A nanobody against a bacterial thioredoxin domain-containing protein

This site on a bacterial thioredoxin domain-containing protein sets hydrophobic side chains from a helix and neighbouring strands beside acidic loops and an arginine. A binder has to cover nonpolar surface while compensating any charged groups it takes away from water. All structures and binding effects described here are predictions, and none comes from a measurement.

Target sequence: MIDFSKNDNLNKIISDNDIAIIQYGSATCMPCHSIKNRITTWQEDHKDIPTYYISLEENMEIAAQRGILSAPTVEVYIEGRLSIQKSGYFSLDEILDKISAVSEQIK

Starting nanobody: QGQLVESGGGLVQPGGSLRLSCADAGDGFRDNAMAWYRQAPGKERELVARIIYDGITHYADFVKGRFTISRDNAKSTLYLQMNSLKPEDTAMYYCARIVITPSLIVKKYWGQGTRVTVSA

Here is the predicted structure of the unmutated complex.
């Protein structure tokens, strides 16, 4: 999982990839580290799917523009469209299982 | 629903070129991903190229820059420009409309195919 930086372009990441997973987190977000690690482990078998971690403290303008109000937030973009957005309490396994299935079927 | 009709296949020598076309009479051509697949005898159907509704493209590794997928939304037509053709490109080529539903179910709608033969 890649830590999003000032040199990255979120719109390009979304538009250049069939599927992209974006996690928003903060230093004070207790579950954010666990979610980040689980996505990182999952990506070992899905290397064609970019995964980015966006720090809310370091990217407040992006968070405001995208309407991100809390951490953790996980977004999945498919074919450039926001297809999943979950915040707070959610099943990460359900999200990742759906994305695995879509990824296999579009190949 | 809509019918996909491929054309432009034929016999060509190695190193030659062909342009495949796929007319899509169905609703939603502009809003869906379109793709070319191919199937050689005794092999499974495989993705060649995909283009999504905003024009972003994906190519299989074996293409290696030789093929170009494009779409004309005004004519509801998908194209595959095939250059530097090799004998291993010999296959039936299928146009597909790929629909991903809001519940994330993937549906593929197929044409009848057009045959490409690359032979000396």

Numbering is sequential along each chain, not by an antibody scheme. In the starting CDR2, Arg50 forms a salt bridge with target Asp18 and a hydrogen bond to the backbone of target Ile106, while Tyr53 lies against target Glu79 and Arg81. In CDR3, Leu104 rests on target Ile78, Ile84 and Lys98, Val106 meets target Val102, Gln105 and Ile106, and Lys108 hydrogen-bonds to the Gln105 backbone.

Our model estimates that the first candidate, Y53A/L104I/V106I, greatly diminishes binding. Alanine removes the ring that covers target Glu79 and Arg81, and the isoleucines reshape the hydrophobic face of CDR3. No reliable bound structure emerges, and the swaps' effects cannot be separated.

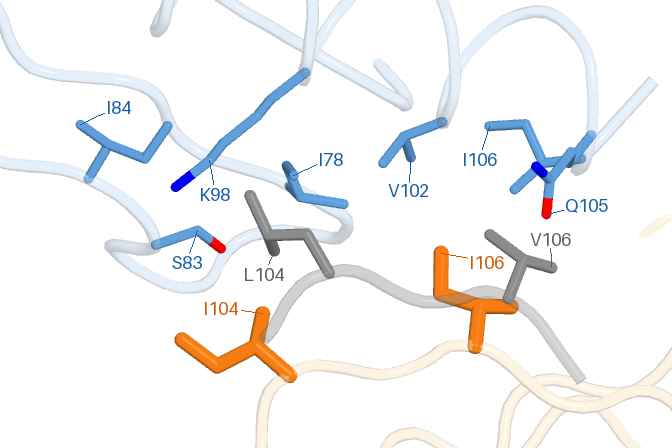
V106I and L104I overlaid on the earlier pose near target Ile78, Ile84, Val102 and Ile106, with old side chains gray, new ones orange and target residues blue. Dashes in these pictures mark polar contacts in a single prediction; the description keeps to bonds found in a majority of the models.

The predicted effect of A33D/H58Y/V106T is that binding gets much weaker. Binder Ala33 and His58 only graze target Glu79 and Asp18, respectively. The candidate's placement is uncertain, but Asp33 may repel Glu79, and Thr106 would bring a hydroxyl onto a largely nonpolar patch.

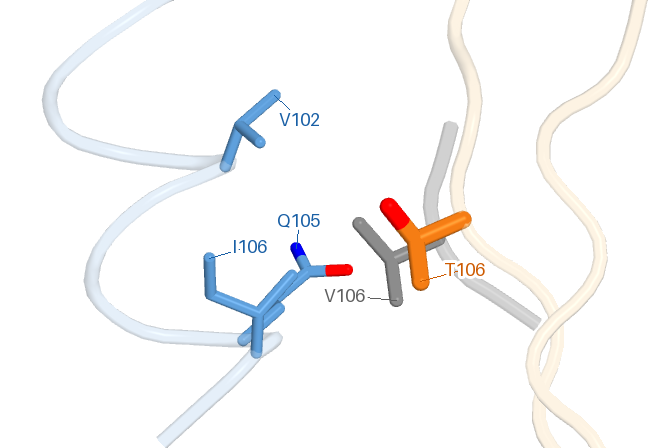
V106T overlaid on the earlier pose beside target Val102, Gln105 and Ile106.

R50S/V106Y in the binder is expected to lower affinity sharply. Serine cannot replace the arginine's salt bridge to target Asp18, and tyrosine may be too large for the valine's place against the target helix. Either could explain why the model finds no convincing fit.

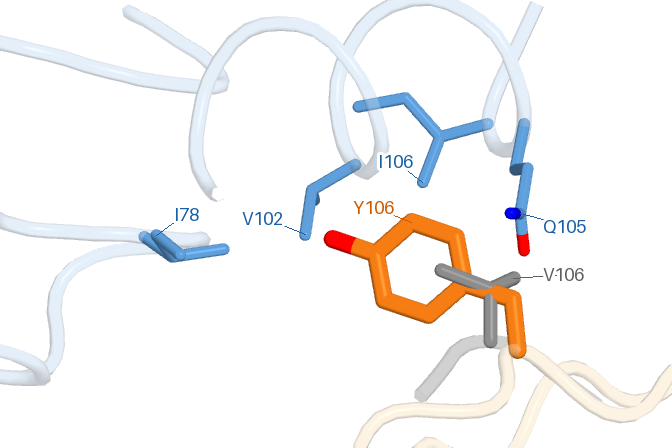
V106Y overlaid on the earlier pose near target Ile78, Val102, Gln105 and Ile106.

The model says L104I alone weakens the interface, and it leaves the binding geometry in doubt. Isoleucine matches leucine in size and hydrophobicity but branches nearer the backbone. The surface formed by target Ile78, Ile84 and Lys98 therefore seems sensitive to shape.

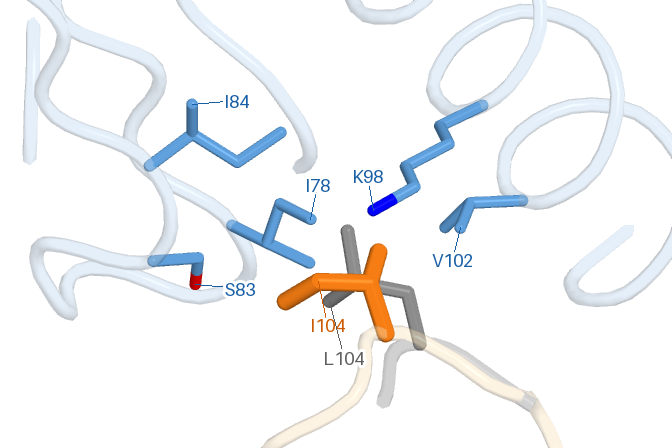
L104I among target Ile78, Ile84, Lys98 and Val102.

Our model estimates that Y53W/L104M/V106I diminishes binding severely. The swaps put a larger ring by target Arg81, a flexible chain by Ile84 and an extra carbon by Val102. With no trustworthy pose, disturbed hydrophobic packing is only a plausible cause. The starting nanobody remains the best design so far.

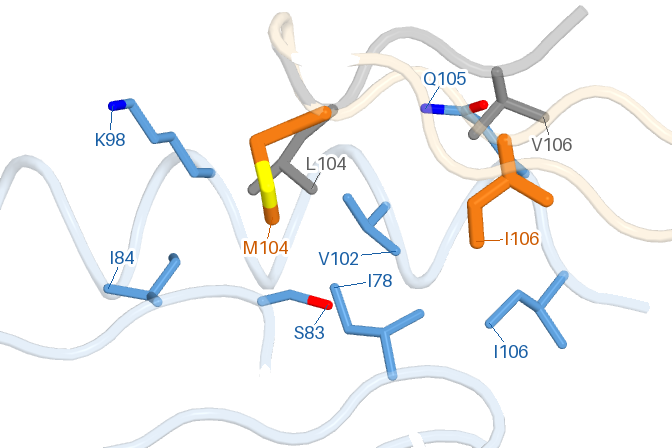
L104M and V106I with target Ile78, Ile84, Lys98, Val102 and Ile106.

The predicted effect of I52S/I56V is that binding gets stronger. Binder Ile52 presses on target Glu79 and Ile56 on target Ser15 and Asp16, whereas their smaller replacements only brush those residues. Binder Tyr53 also loses its hydrogen bond to target Arg81. These contacts do not explain the gain, though less hydrophobic bulk may suit the acidic loops. Both swaps carry forward.

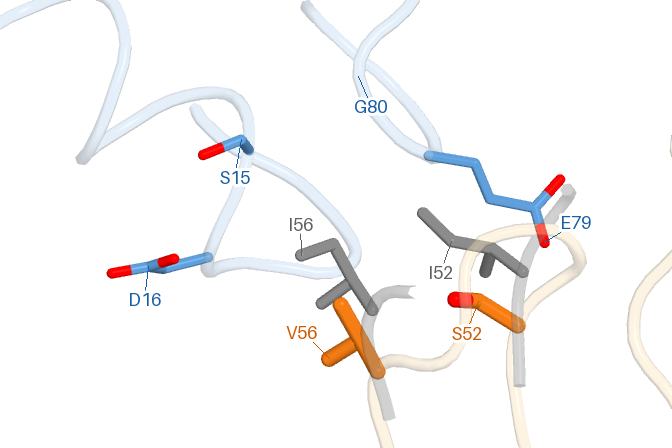
I52S and I56V beside target Ser15, Asp16, Glu79 and Gly80.

R50D is expected to lower affinity drastically, with no dependable complex predicted. It replaces the long cation that reaches target Asp18 and Ile106 with a short anion. Since the swap stands alone, it shows that this position matters, probably because attraction to Asp18 turns into repulsion.

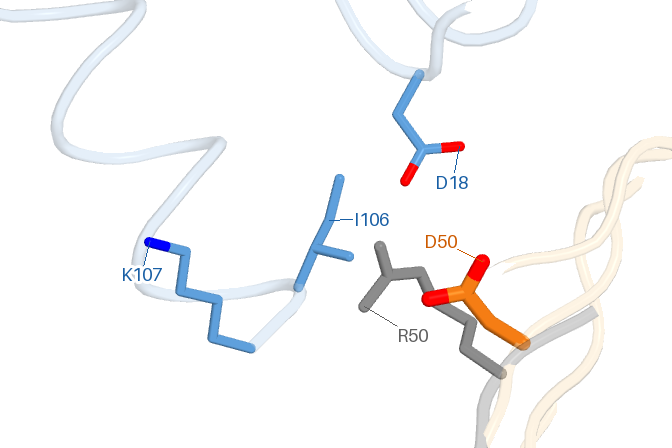
R50D near target Asp18, Ile106 and Lys107.

The model says A33K/I100R/K108N greatly weakens the interface. Binder Ile100 lies against target Ile106, where a charge may be costly to bury. Lys33 could crowd target Glu79 despite their opposite charges, and Asn108 may fall short of the target's Gln105 backbone. The pose is too uncertain to choose among these explanations.

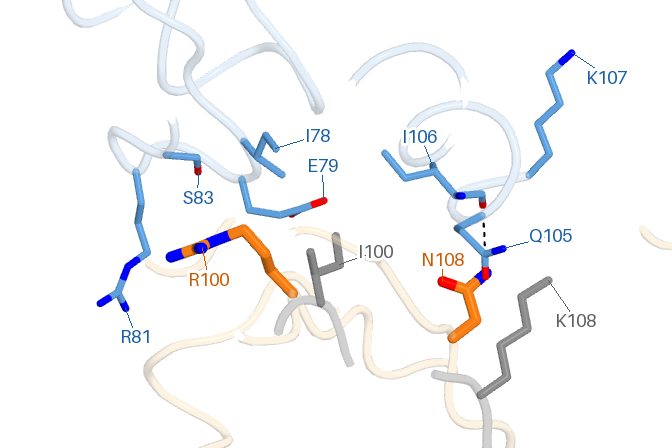
I100R and K108N with target Ile78, Glu79, Gln105 and Ile106.

Our model estimates that D31L/Y53W leaves binding about the same. Binder position 31 goes from a faint contact with target Arg81 to a hydrogen bond made through its own backbone. Tryptophan keeps the tyrosine's packing on target Glu79 and Arg81 and its bond to the Glu79 backbone, so a larger ring appears tolerable. Neither swap is kept.

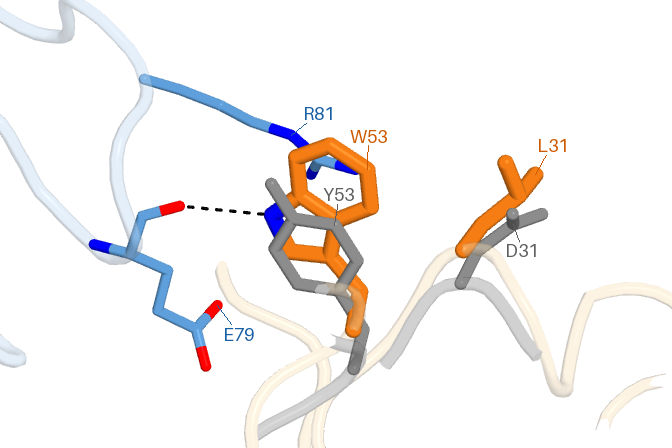
Y53W and D31L beside target Glu79 and Arg81.

The expected effect of Y53V/I100T is that binding gets far weaker. Valine has less reach across target Glu79 and Arg81 than tyrosine, and threonine offers target Ile106 a smaller, more polar partner than isoleucine. Lost packing is a reasonable inference, although the candidate cannot be placed reliably.

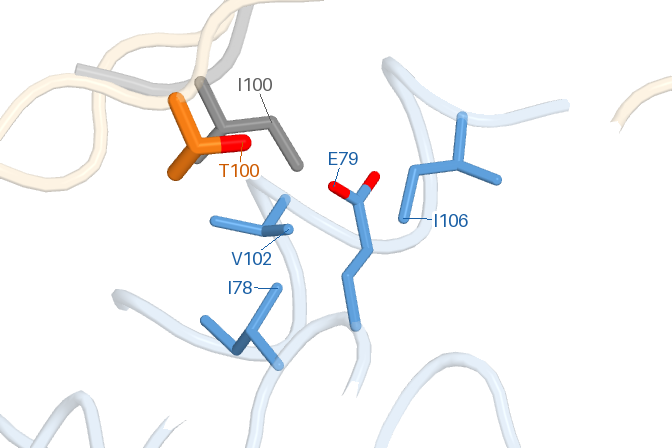
I100T near target Ile78, Glu79, Val102 and Ile106.

Y53R/V56I is expected to leave affinity essentially intact. Binder Arg53 lies against target Arg81, bringing like charges close and giving up the tyrosine's contacts with Glu79. Binder Ile56 settles on target Asp16 and Asn17, where valine only skims the loop. The changes may offset each other, and the best design so far stays as it is.

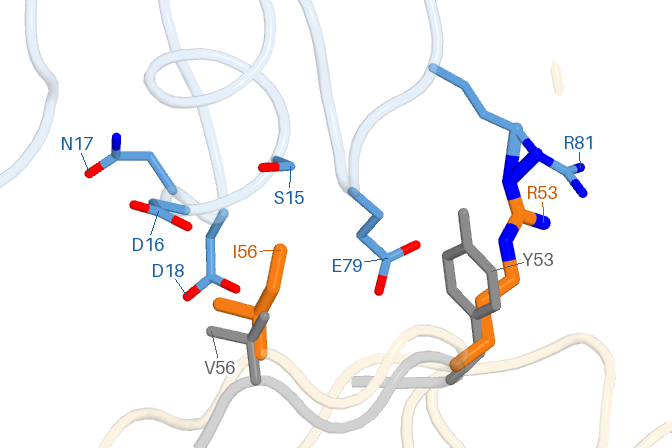
V56I and Y53R with target Asp16, Asn17, Glu79 and Arg81.

The model says Y53R/D54T strengthens the interface. Binder Asp54 has no stable partner, whereas Thr54 hydrogen-bonds to the backbone of target Ser15 and removes a negative charge near an acidic surface. Arg53 still sits by target Arg81 but here retains the bond to the Glu79 backbone, and binder Ser52 closes against Glu79. Comparison with the preceding candidate points toward Thr54, though position 56 also differs. Both swaps are kept.

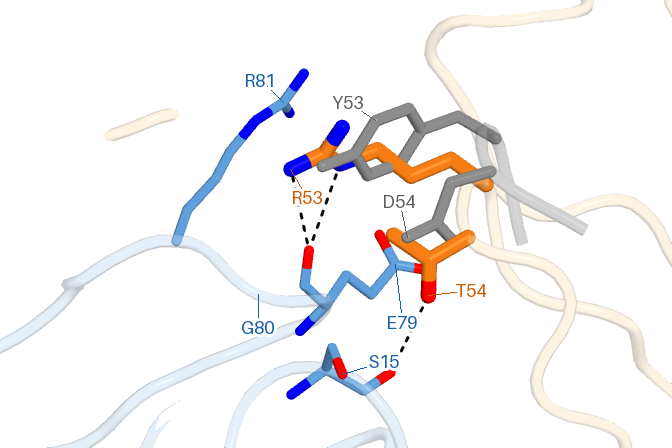
Y53R and D54T beside target Ser15, Glu79, Gly80 and Arg81.

Our model estimates that R50Y/R53D greatly diminishes binding and yields no credible pose. Tyrosine cannot form the salt bridge with target Asp18, and Asp53, though complementary to target Arg81, would also sit near Glu79. The result is consistent with the earlier losses on replacing binder Arg50.

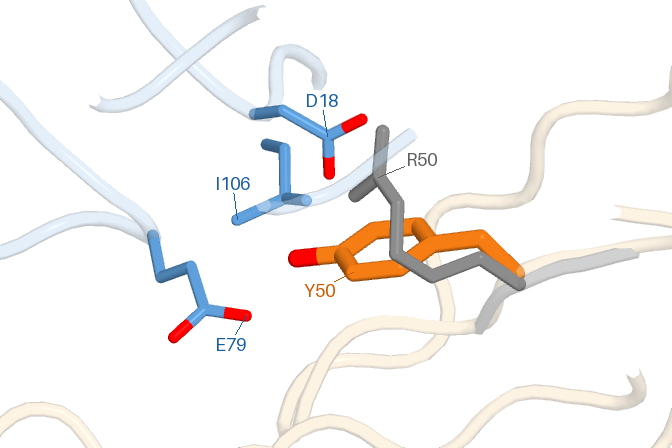
R50Y overlaid on the earlier pose near target Asp18, Glu79 and Ile106.

The computed effect of T57I is that binding gets stronger. Neither side chain makes lasting contact with the target, but binder Arg53 gains packing against target Glu79. The benefit may be indirect, perhaps through the conformation of CDR2. Ile57 joins the best design so far.

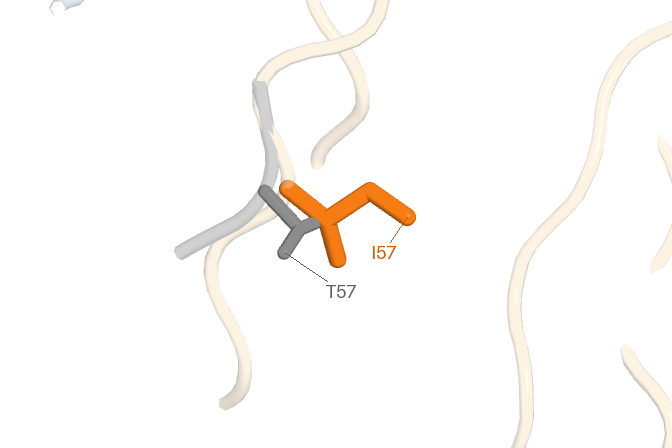
T57I, with no target residue close enough to be drawn.

S52T/K108S is expected to lower affinity. Threonine touches target Glu79 much as serine does, while Ser108 loses the lysine's hydrogen bond to the backbone of target Gln105. That loss is the more visible explanation, although added bulk at binder position 52 may contribute. A new bond from the backbone of binder Asp31 to target Arg81 apparently does not compensate.

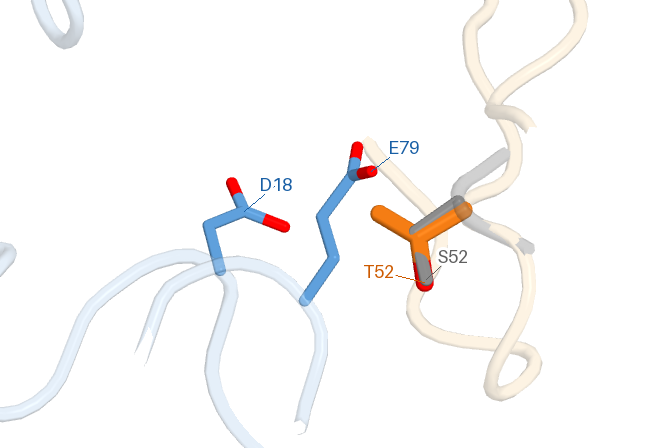
S52T beside target Asp18 and Glu79.

The model says V56W/I100T/V106Y severely weakens the interface, leaving the bound arrangement unresolved. Binder Val56 by now rests on target Asp16 and Asn17, and Val106 on the target helix, so large rings could crowd both places. Thr100 would again reduce the hydrophobic cover over target Ile106.

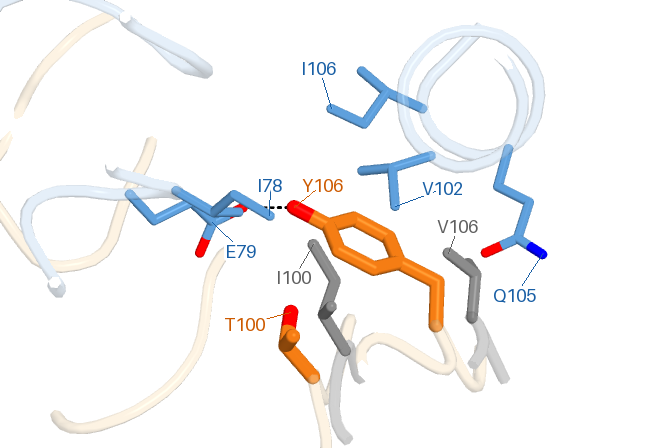
V106Y and I100T overlaid on the earlier pose near target Ile78, Val102, Gln105 and Ile106.

Our model estimates that A33S/S52G/H58N boosts binding. Ser33 turns a marginal contact with target Glu79 into a hydrogen bond, and Asn58 bonds to target Asp18, which histidine is no longer steadily touching. Gly52 gives up most of the serine's contact with Glu79, possibly making room for Ser33. Small donors plausibly suit these carboxylates, but no swap is isolated. All three carry forward.

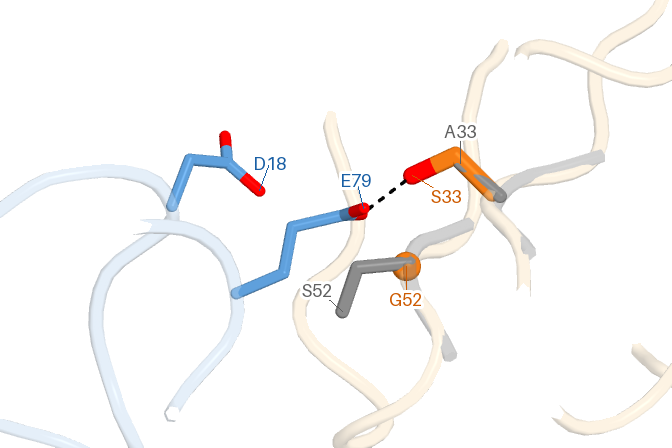
S52G and A33S with target Asp18 and Glu79.

The predicted effect of I100Y/V106A is that binding gets much weaker. Tyr100 keeps contact with target Ile106, adds Ile78 and hydrogen-bonds to Glu79. The backbones of binder Ala106 and Arg53 gain bonds to target Gln105 and Glu79, respectively, and Leu104 reaches target Ser83. However, alanine loses the valine's packing on target Val102 and Ile106, which may outweigh all these additions. Neither swap is kept.

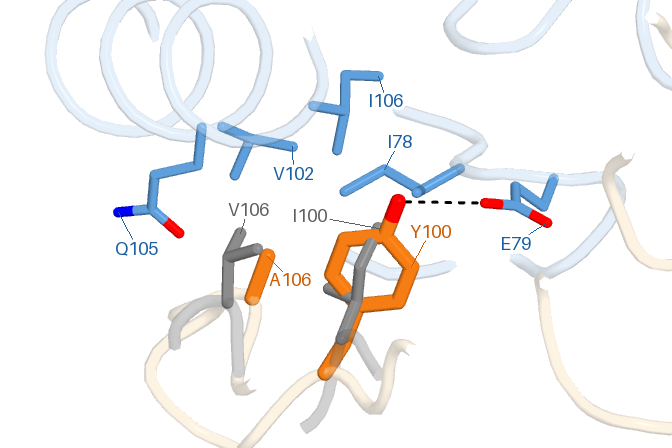
I100Y and V106A among target Ile78, Glu79, Val102, Gln105 and Ile106.

The best design overall carries A33S/I52G/Y53R/D54T/I56V/T57I/H58N. It is predicted to bind far better than the starting nanobody, with a confidently modelled interface. In that complex, binder Asp31 also forms a salt bridge with target Arg81, and framework Leu47 rests against target Lys107.

Final nanobody: QGQLVESGGGLVQPGGSLRLSCADAGDGFRDNSMAWYRQAPGKERELVARIGRTGVINYADFVKGRFTISRDNAKSTLYLQMNSLKPEDTAMYYCARIVITPSLIVKKYWGQGTRVTVSA

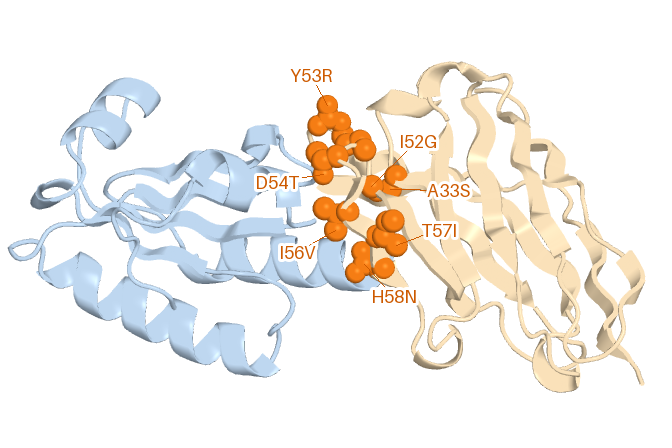
The whole final complex, with the target pale blue, the binder pale orange and side chains that differ from the start as orange spheres.

For this target, the predictions favor a binder that keeps Arg50 opposite target Asp18 and closely fitted aliphatic side chains in CDR3: Ile100 on target Ile106, Leu104 on target Ile78 and Ile84, and Val106 on the target helix. Arg50 and Leu104 are supported by single swaps. The case for Ile100 and Val106, and for Lys108 reaching the target's Gln105 backbone, rests on combined swaps.

Along the polar side of the site, the predictions favor small hydrogen-bond donors at binder positions 33, 54 and 58, little bulk at 52, a modest aliphatic residue at 56 and isoleucine at 57. Position 53 appears to need a long or aromatic side chain that can lie along target Arg81. They argue against acidic replacements facing target Asp18 or Glu79, polar residues at binder position 100, and changes in size or branching at binder positions 104 and 106, even when new hydrogen bonds come with them.